# Nanobody recognition of an Arcobacteraceae GDP-mannose pyrophosphatase

Target, GDP-mannose pyrophosphatase from Arcobacteraceae: MLKIVYENNWFSVAKEENWHYLIEKNSNNGAVVLILEENKNFILIKNYRKAIDKITIELPRGYGEINENSLEAAIREAYEETGYKINKTNIYKLGSINPNSAILSSTIDIFFAKVSAKDRIKKSDSEVIEIVKIDKNDINQFVINGVIKDSFTLSALYLYNLKYRN

Starting nanobody, numbered sequentially rather than by an antibody scheme: QVQLQESGGGLVQAGGSLRLSCAASGSIFSNNTMGWYRQAPGKEREFVATILSPLGTVYADSVKGRFTISRDNAKNTVYLQMNSLKPEDTAVYYCAVNLRTDLLSLREYDYWGQGTQVTVSS

A model of the two together, with the target as the first chain:
């Protein structure tokens, strides 16, 4: 009944009757992290996404490495993508999501982290992902107007608002 | 140092149109955020529209569908096309620029113009 119809180093495409879905490789302990600097600005990244051929404004995220839980993945991905070192005492789980349950098998944990400006370690690489700071009081307008469309980011902002903004 | 000069304001009847221009001089890059704000007598300055090249545009709910912000990078000029004007659109309109390319904000701008008056009569 289940049939693998395509496979590469990153995922398999499964077919089961009329359904097609992806089985992602090494897709455990995925994390998205919403970072708030100085209780003022959320820290996002500008990322080019080939599939939609656009630059997006999105949160740092990724899957856990071997022997890495989602909290550790969140801290590592935040550092790799933004340069912020997050202290374990300042990061909190907000919840979990299924990014696209129609075709993706992964569950992603969503975290919120508090940092100071001093927590950023500057990277000197010309291919460094550009960060962008967004005032926490303005971010809803960027969502409403479609500047921010990334589903992981919207989900994290919603869960954050439920817990902290009422 | 950046200087912003608005033009195109004036008196117009309700239902009419105006096009505001904001010419920037000094060091401005195509990815610097520019926007339009307005202040009616006795009220706080309020957001109207912002252009975030290349990310898109943001409009206040009260002007969405009636106003269009655009930018000509060759001329360092941002425009506000205002259609279907209403008496409540009467205000001084200000242009603003944010020189930080790593900050998206609807309130933190580094330079502001002197303003241009728009008056919409009934």
């Amino acid at each position: 009944m289940l049939k693998i119809v395509y496979e590469n180093n990153w995922f398999s495409v499964a077919k089961e009757e009329n359904w097609h879905y992806l089985i992602e490789k090494n897709s455990n302990n995925g994390a998205v992290v919403l970072i708030l600097e100085e209780n003022k600005n959320f820290i996002l990244i500008k990322n080019y996404r080939k599939a939609i051929d656009k630059i997006t404004i999105e949160l740092p995220r990724g899957y856990g490495e071997i022997n890495e839980n989602s909290l550790e993945a969140a801290i590592r991905e935040a550092y790799e993508e933004t340069g912020y070192k997050i202290n374990k005492t300042n990061i909190y789980k907000l919840g979990s999501i299924n990014p696209n349950s129609a075709i993706l098998s992964s569950t992603i944990d969503i975290f919120f982290a508090k940092v100071s400006a001093k927590d950023r370690i500057k990277k000197s690489d010309s291919e460094v992902i550009e960060i962008v700071k967004i005032d926490k009081n303005d971010i809803n307008q960027f969502v409403i107007n479609g500047v921010i469309k990334d589903s992981f980011t919207l989900s994290a902002l919603y869960l954050y608002n439920l817990k902290y903004r009422n | 140092q950046v200087q912003l000069q608005e033009s195109g304001g004036g008196l117009v009847q309700a239902g009419g149109s105006l096009r505001l221009s904001c010419a920037a001089s000094g060091s401005i890059f195509s990815n610097n955020t520019m926007g339009w704000y307005r202040q009616a007598p006795g009220k706080e300055r309020e957001f109207v529209a912002t252009i975030l090249s290349p990310l898109g545009t943001v409009y206040a709910d009260s002007v969405k569908g009636r106003f269009t912000i655009s930018r000509d990078n060759a001329k360092n000029t941002v425009y506000l096309q205002m259609n279907s004007l209403k008496p409540e659109d009467t205000a001084v309109y200000y242009c603003a620029v944010n020189l930080r390319t790593d900050l998206l904000s609807l309130r933190e701008y580094d330079y502001w113009g002197q303003g241009t008056q728009v008056t919409v009569s009934s």

All structures and binding outcomes described here were computed, not measured.

## CDR3 along the target strand

Given D102E, the binder was predicted to bind the target better than the starting design. In CDR3, Asp102 had offered only a backbone hydrogen bond to target Lys133. Glu102 kept it, formed a salt bridge with target Arg120 and packed against target Ile131. The extra methylene probably supplied the necessary reach, outweighing a lost hydrogen bond between the backbone of binder Thr101 and target Lys46. This candidate became the reference, the design on which further replacements were made.

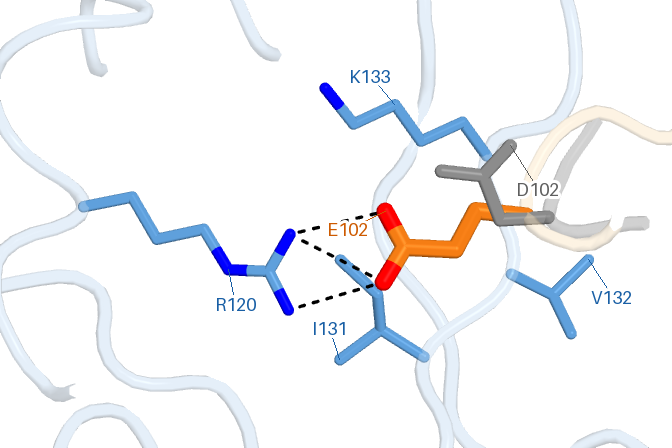
D102E beside target Arg120, Ile131 and Lys133, with the old side chain gray, the new one orange and target residues blue. Throughout, dashed lines are the polar contacts of just the one model drawn; the text follows the consensus of the predictions, so the two can differ.

## The face around target Phe142 and the binder's periphery

Predicted binding after V58K/L106F fell sharply, and the candidate was set aside. Binder Val58, in CDR2, had rested on target Gln141, Phe142 and Asn145, while Leu106, in CDR3, had lain against target Asp138, Gln141 and Phe142. No reliable pose emerged for the variant. A charge or a bulky ring may have been hard to accommodate on this shared surface.

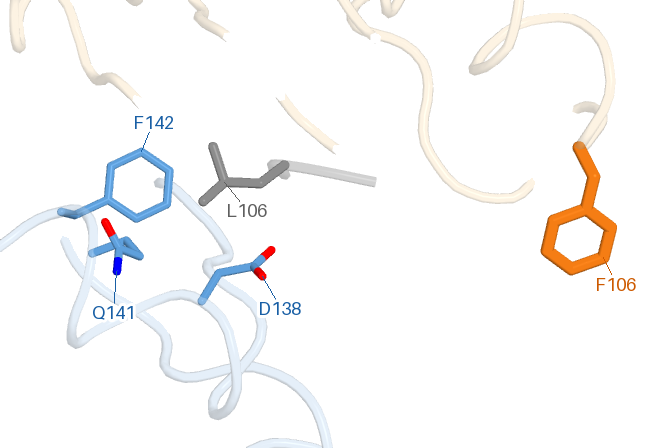
L106F, overlaid on the reference pose, with target Asp138, Gln141 and Phe142.

The binder bearing T101K was expected to engage the target about as tightly as the reference, which was retained. Thr101 of CDR3 had only grazed target Lys46, and the lysine replacing it found no lasting partner.

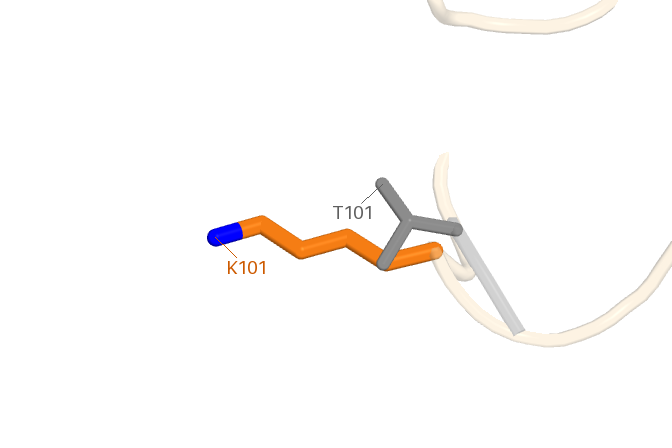
T101K, with no target residue near enough to be drawn.

Next to the reference, the Y59S/L99V variant was predicted to bind about equally well, and it was not adopted. Binder Tyr59, in CDR2, had hydrogen-bonded to target Asn145 through its backbone, whereas serine only brushed that residue. Neither leucine nor valine at CDR3 position 99 made steady contact. The tyrosine ring thus seemed dispensable.

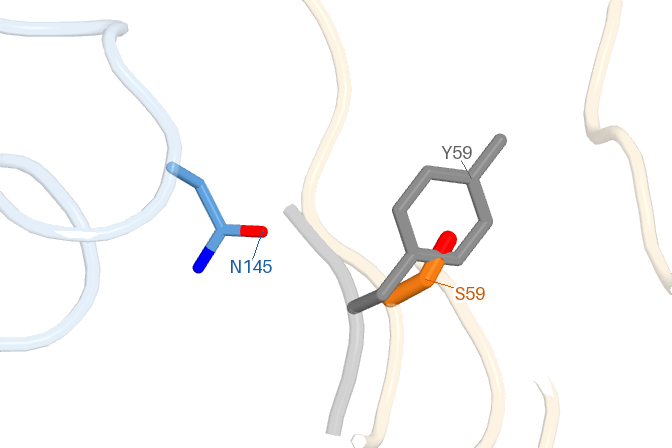
Y59S beside target Asn145.

What L52D/L106G did, in the prediction, was greatly reduce binding, leaving no credible pose and the reference unchanged. Leu52 of CDR2 had packed against target Phe142 and Val147. Aspartate would bring a charge to that nonpolar patch, while glycine would remove the binder side chain covering target Asp138, Gln141 and Phe142. Either could have been responsible.

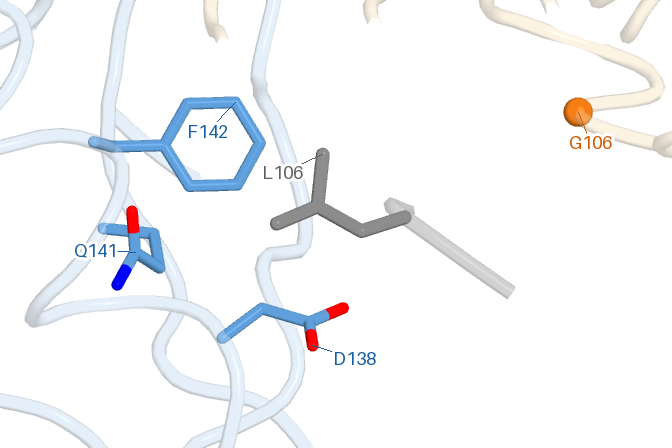
L106G, overlaid on the reference pose, with target Asp138, Gln141 and Phe142.

In the presence of I28T, computed binding appeared essentially unaffected, so the reference stood. This CDR1 position had no persistent target contact as either isoleucine or threonine, which probably made its polarity unimportant.

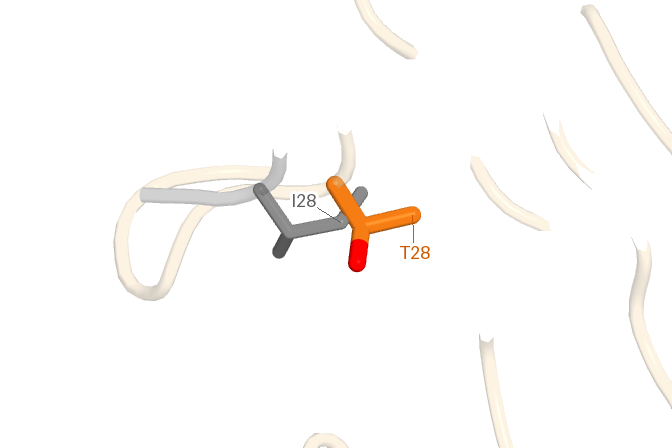
I28T, with no target residue within drawing range.

## CDR3 and the charged residues facing it

Given L52V/R107V, the binder was predicted to bind far worse, and no dependable pose was found. Valine shortened the binder side chain that had met target Phe142 and Val147. In CDR3, it also replaced Arg107, the salt-bridge partner of target Asp138. Packing and charge pairing may both have suffered, and neither replacement was kept.

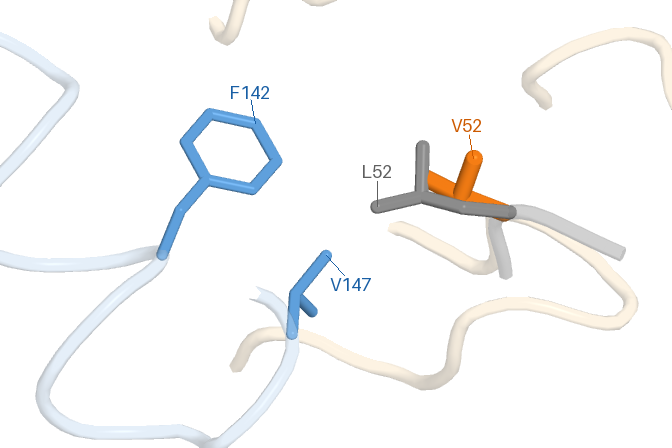
L52V with target Phe142 and Val147.

Modelled binding after L104T/R107I dropped steeply, and this candidate too was discarded without a trustworthy pose. Binder Leu104 had nestled among target Val132, Ile134 and Phe142, its backbone paired with that of target Lys133. The smaller, more polar threonine would probably fill that hydrophobic site poorly, and isoleucine could not reproduce the arginine's bridge to target Asp138.

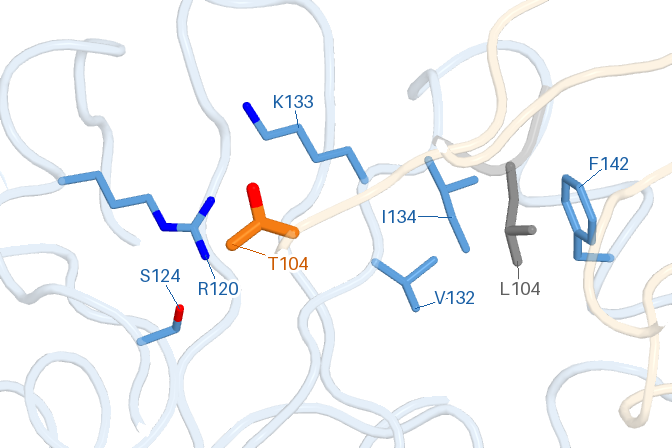
L104T, overlaid on the reference pose, near target Val132, Lys133, Ile134 and Phe142.

The binder bearing N98G was expected to engage the target less tightly than the reference and was dropped. Neither residue at this CDR3 position touched the target steadily, so the contacts did not explain the result. Glycine may have loosened the loop.

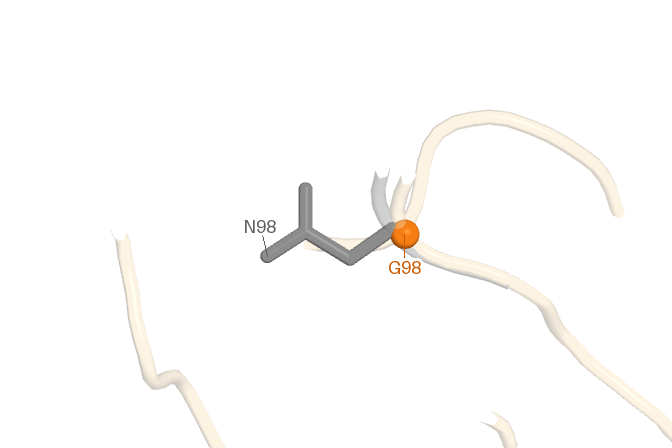
N98G, with no target residue close enough to show.

Next to the reference, the E102K/L104M variant was predicted to bind worse and was not retained. Binder Lys102 preserved the backbone bond to target Lys133 but lost the contacts with target Arg120 and Ile131, while Met104 reproduced the leucine's contacts. Binder Ser105 gained a hydrogen bond to target Asp138, and binder Leu52 slipped off target Val147. The charge reversal was the likelier cause, although it was not tested alone.

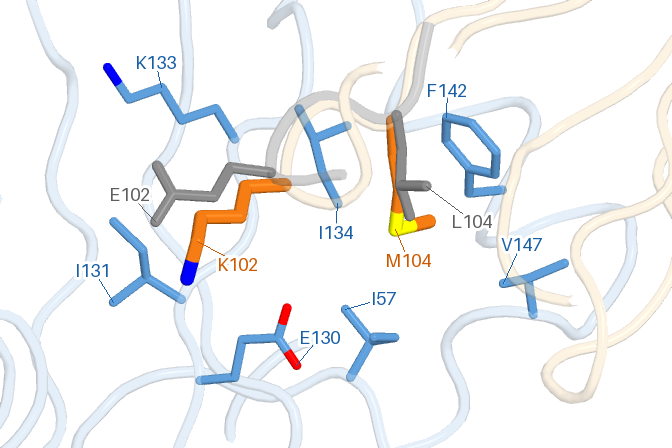
E102K/L104M near target Ile131, Lys133, Ile134 and Phe142.

What T57I/R107G did, by computation, was reduce binding, so the reference remained. CDR2 position 57 only skimmed the target with either side chain, whereas Gly107 gave up the salt bridge to target Asp138. New hydrogen bonds, from the backbone of binder Leu104 to target Asp135 and from binder Ser105 to target Asp138, apparently did not compensate.

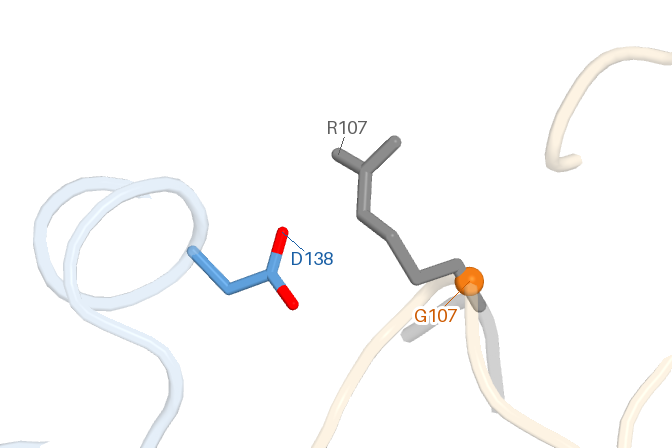
R107G opposite target Asp138.

## CDR2 and CDR3 against the target helix

In the presence of V58M/E102D, predicted binding appeared diminished, and the pair was rejected. Binder Met58 kept the valine's contacts and extended to target Val147, but Asp102 no longer reached target Arg120 or Ile131. Because glutamate alone had earlier outperformed aspartate, the reversion plausibly accounted for the decline, leaving the value of methionine uncertain.

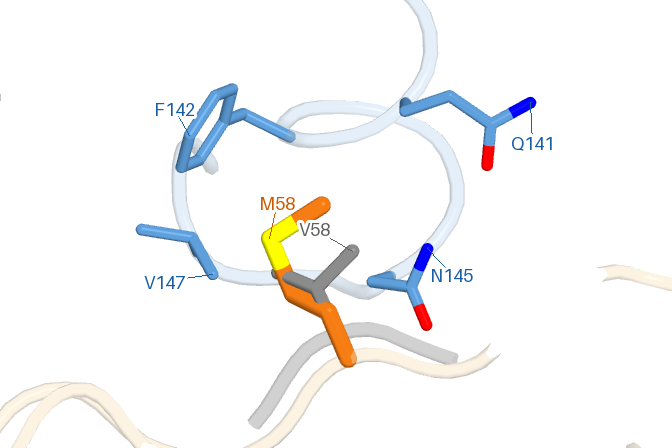
V58M with target Gln141, Phe142, Asn145 and Val147.

Given V58I/L106I, the binder was predicted to bind better, and this candidate became the reference. Binder Ile58 stayed on target Phe142 and Asn145, exchanging Gln141 for the nonpolar Val147. Binder Ile106 still packed against target Asp138 and Gln141, but lacked the leucine's contact with Phe142 and its backbone hydrogen bond to Asp138. The added reach at position 58 seemed the more likely benefit.

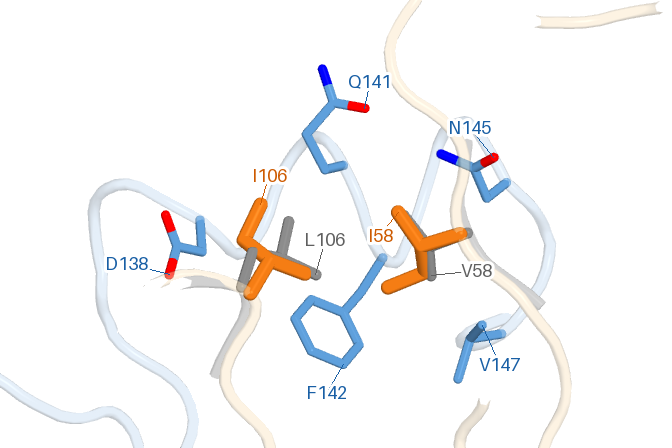
V58I/L106I with target Asp138, Gln141, Phe142, Asn145 and Val147.

Computed binding after I58V/T101K was reduced, and the reference held. Binder Val58 lost contact with target Val147, and Lys101 again found no stable partner. Binder Ile106 picked up target Phe142, apparently without making up the difference.

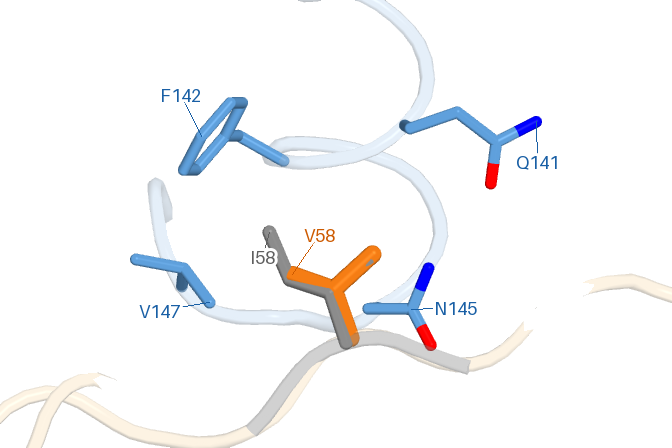
I58V near target Gln141, Phe142, Asn145 and Val147.

The binder bearing I58V alone was expected to engage the target less tightly than the reference, so isoleucine stayed. Valine touched target Gln141, Phe142 and Asn145 but fell short of Val147, while binder Ile106 again met Phe142. This comparison isolated the advantage of Ile58 in this background and suggested that its extra carbon helped by covering target Val147.

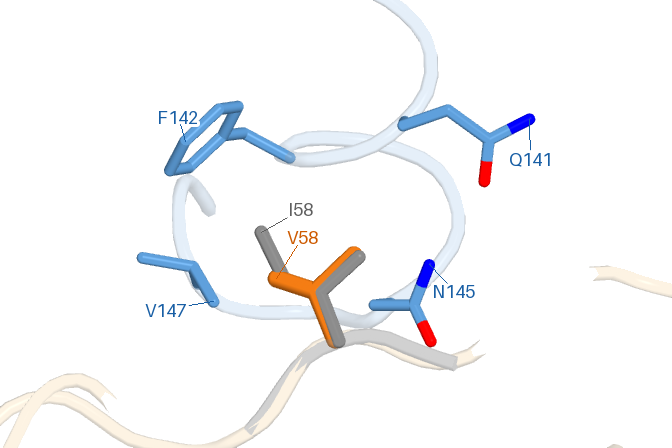
I58V alone, facing target Gln141, Phe142, Asn145 and Val147.

Next to the reference, the L104G/I106V variant was predicted to bind far worse, yielded no convincing pose and was abandoned. Glycine removed the binder side chain seated among target Val132, Ile134 and Phe142, and valine trimmed the one against target Asp138 and Gln141. Emptying the hydrophobic site was probably the greater cost, though the effects were not separated.

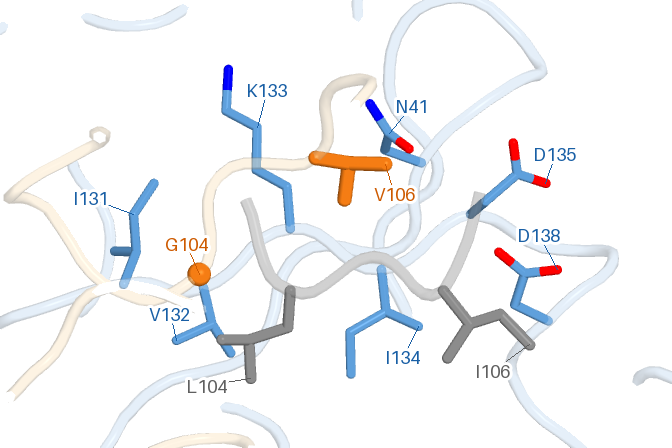
L104G/I106V, overlaid on the reference pose, near target Val132, Lys133, Ile134 and Asp138.

What L52F/Y59S did, in the prediction, was boost binding, and both replacements were carried forward. Binder Phe52 packed against target Phe142 but gave up Val147. Binder Ser59 kept the backbone hydrogen bond to target Asn145, and binder Ile58 added contact with target Gln141. Since Y59S had belonged to a neutral pair earlier, packing between the two phenylalanines was a plausible but unproven source of the gain.

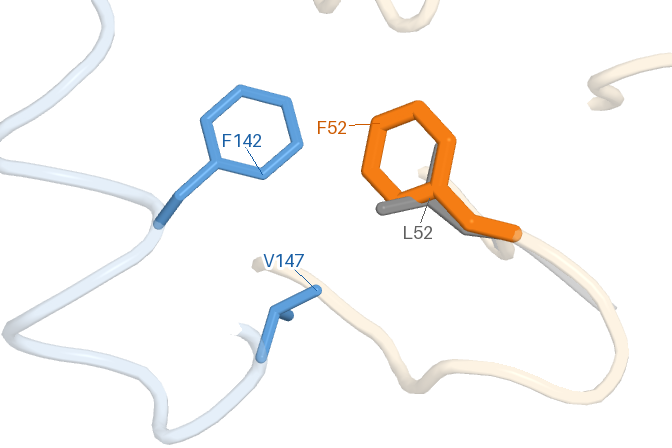
L52F with target Phe142 and Val147.

## The interface as a whole

The best design overall combined L52F, V58I, Y59S, D102E and L106I. It was predicted to bind far better than the starting nanobody, with moderate confidence in the modelled interface.

Final nanobody: QVQLQESGGGLVQAGGSLRLSCAASGSIFSNNTMGWYRQAPGKEREFVATIFSPLGTISADSVKGRFTISRDNAKNTVYLQMNSLKPEDTAVYYCAVNLRTELLSIREYDYWGQGTQVTVSS

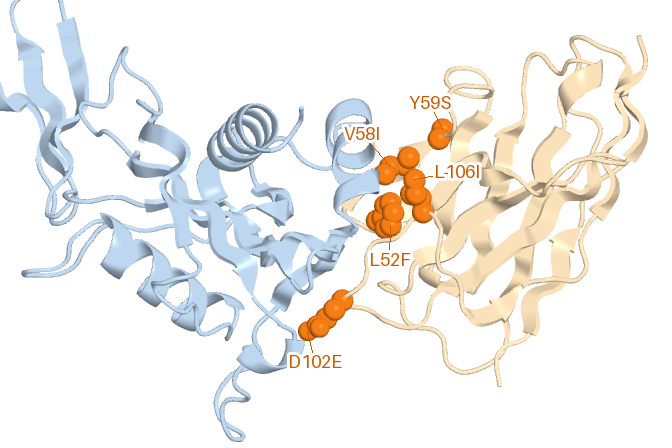
The final complex, with the target pale blue, the binder pale orange and side chains differing from the start as orange spheres.

The predictions favored nonpolar coverage of target Phe142 and its neighbors. This came from binder Leu104 among target Val132, Ile134 and Phe142, from Ile58 reaching target Val147, and, with less direct support, from Phe52 and Ile106. They also favored complementary charges around that patch: glutamate at binder position 102, long enough to meet target Arg120, and arginine at 107 for target Asp138.

Backbone hydrogen bonds joined binder positions 102 and 104 to target Lys133, and position 59 to target Asn145, where a large side chain seemed unnecessary. Binder Leu55 against target Ile55 and Ile57, Leu103 against target Lys133, and Glu108 paired with target Lys40 completed the interface but were never varied.

The predictions disfavored glycine at binder position 98 and candidates that lost either salt bridge at 102 or 107. The steepest declines followed paired replacements that put small, polar or charged residues at binder positions 52, 58, 104 or 106, or a bulky ring at 106, so individual blame there remained uncertain.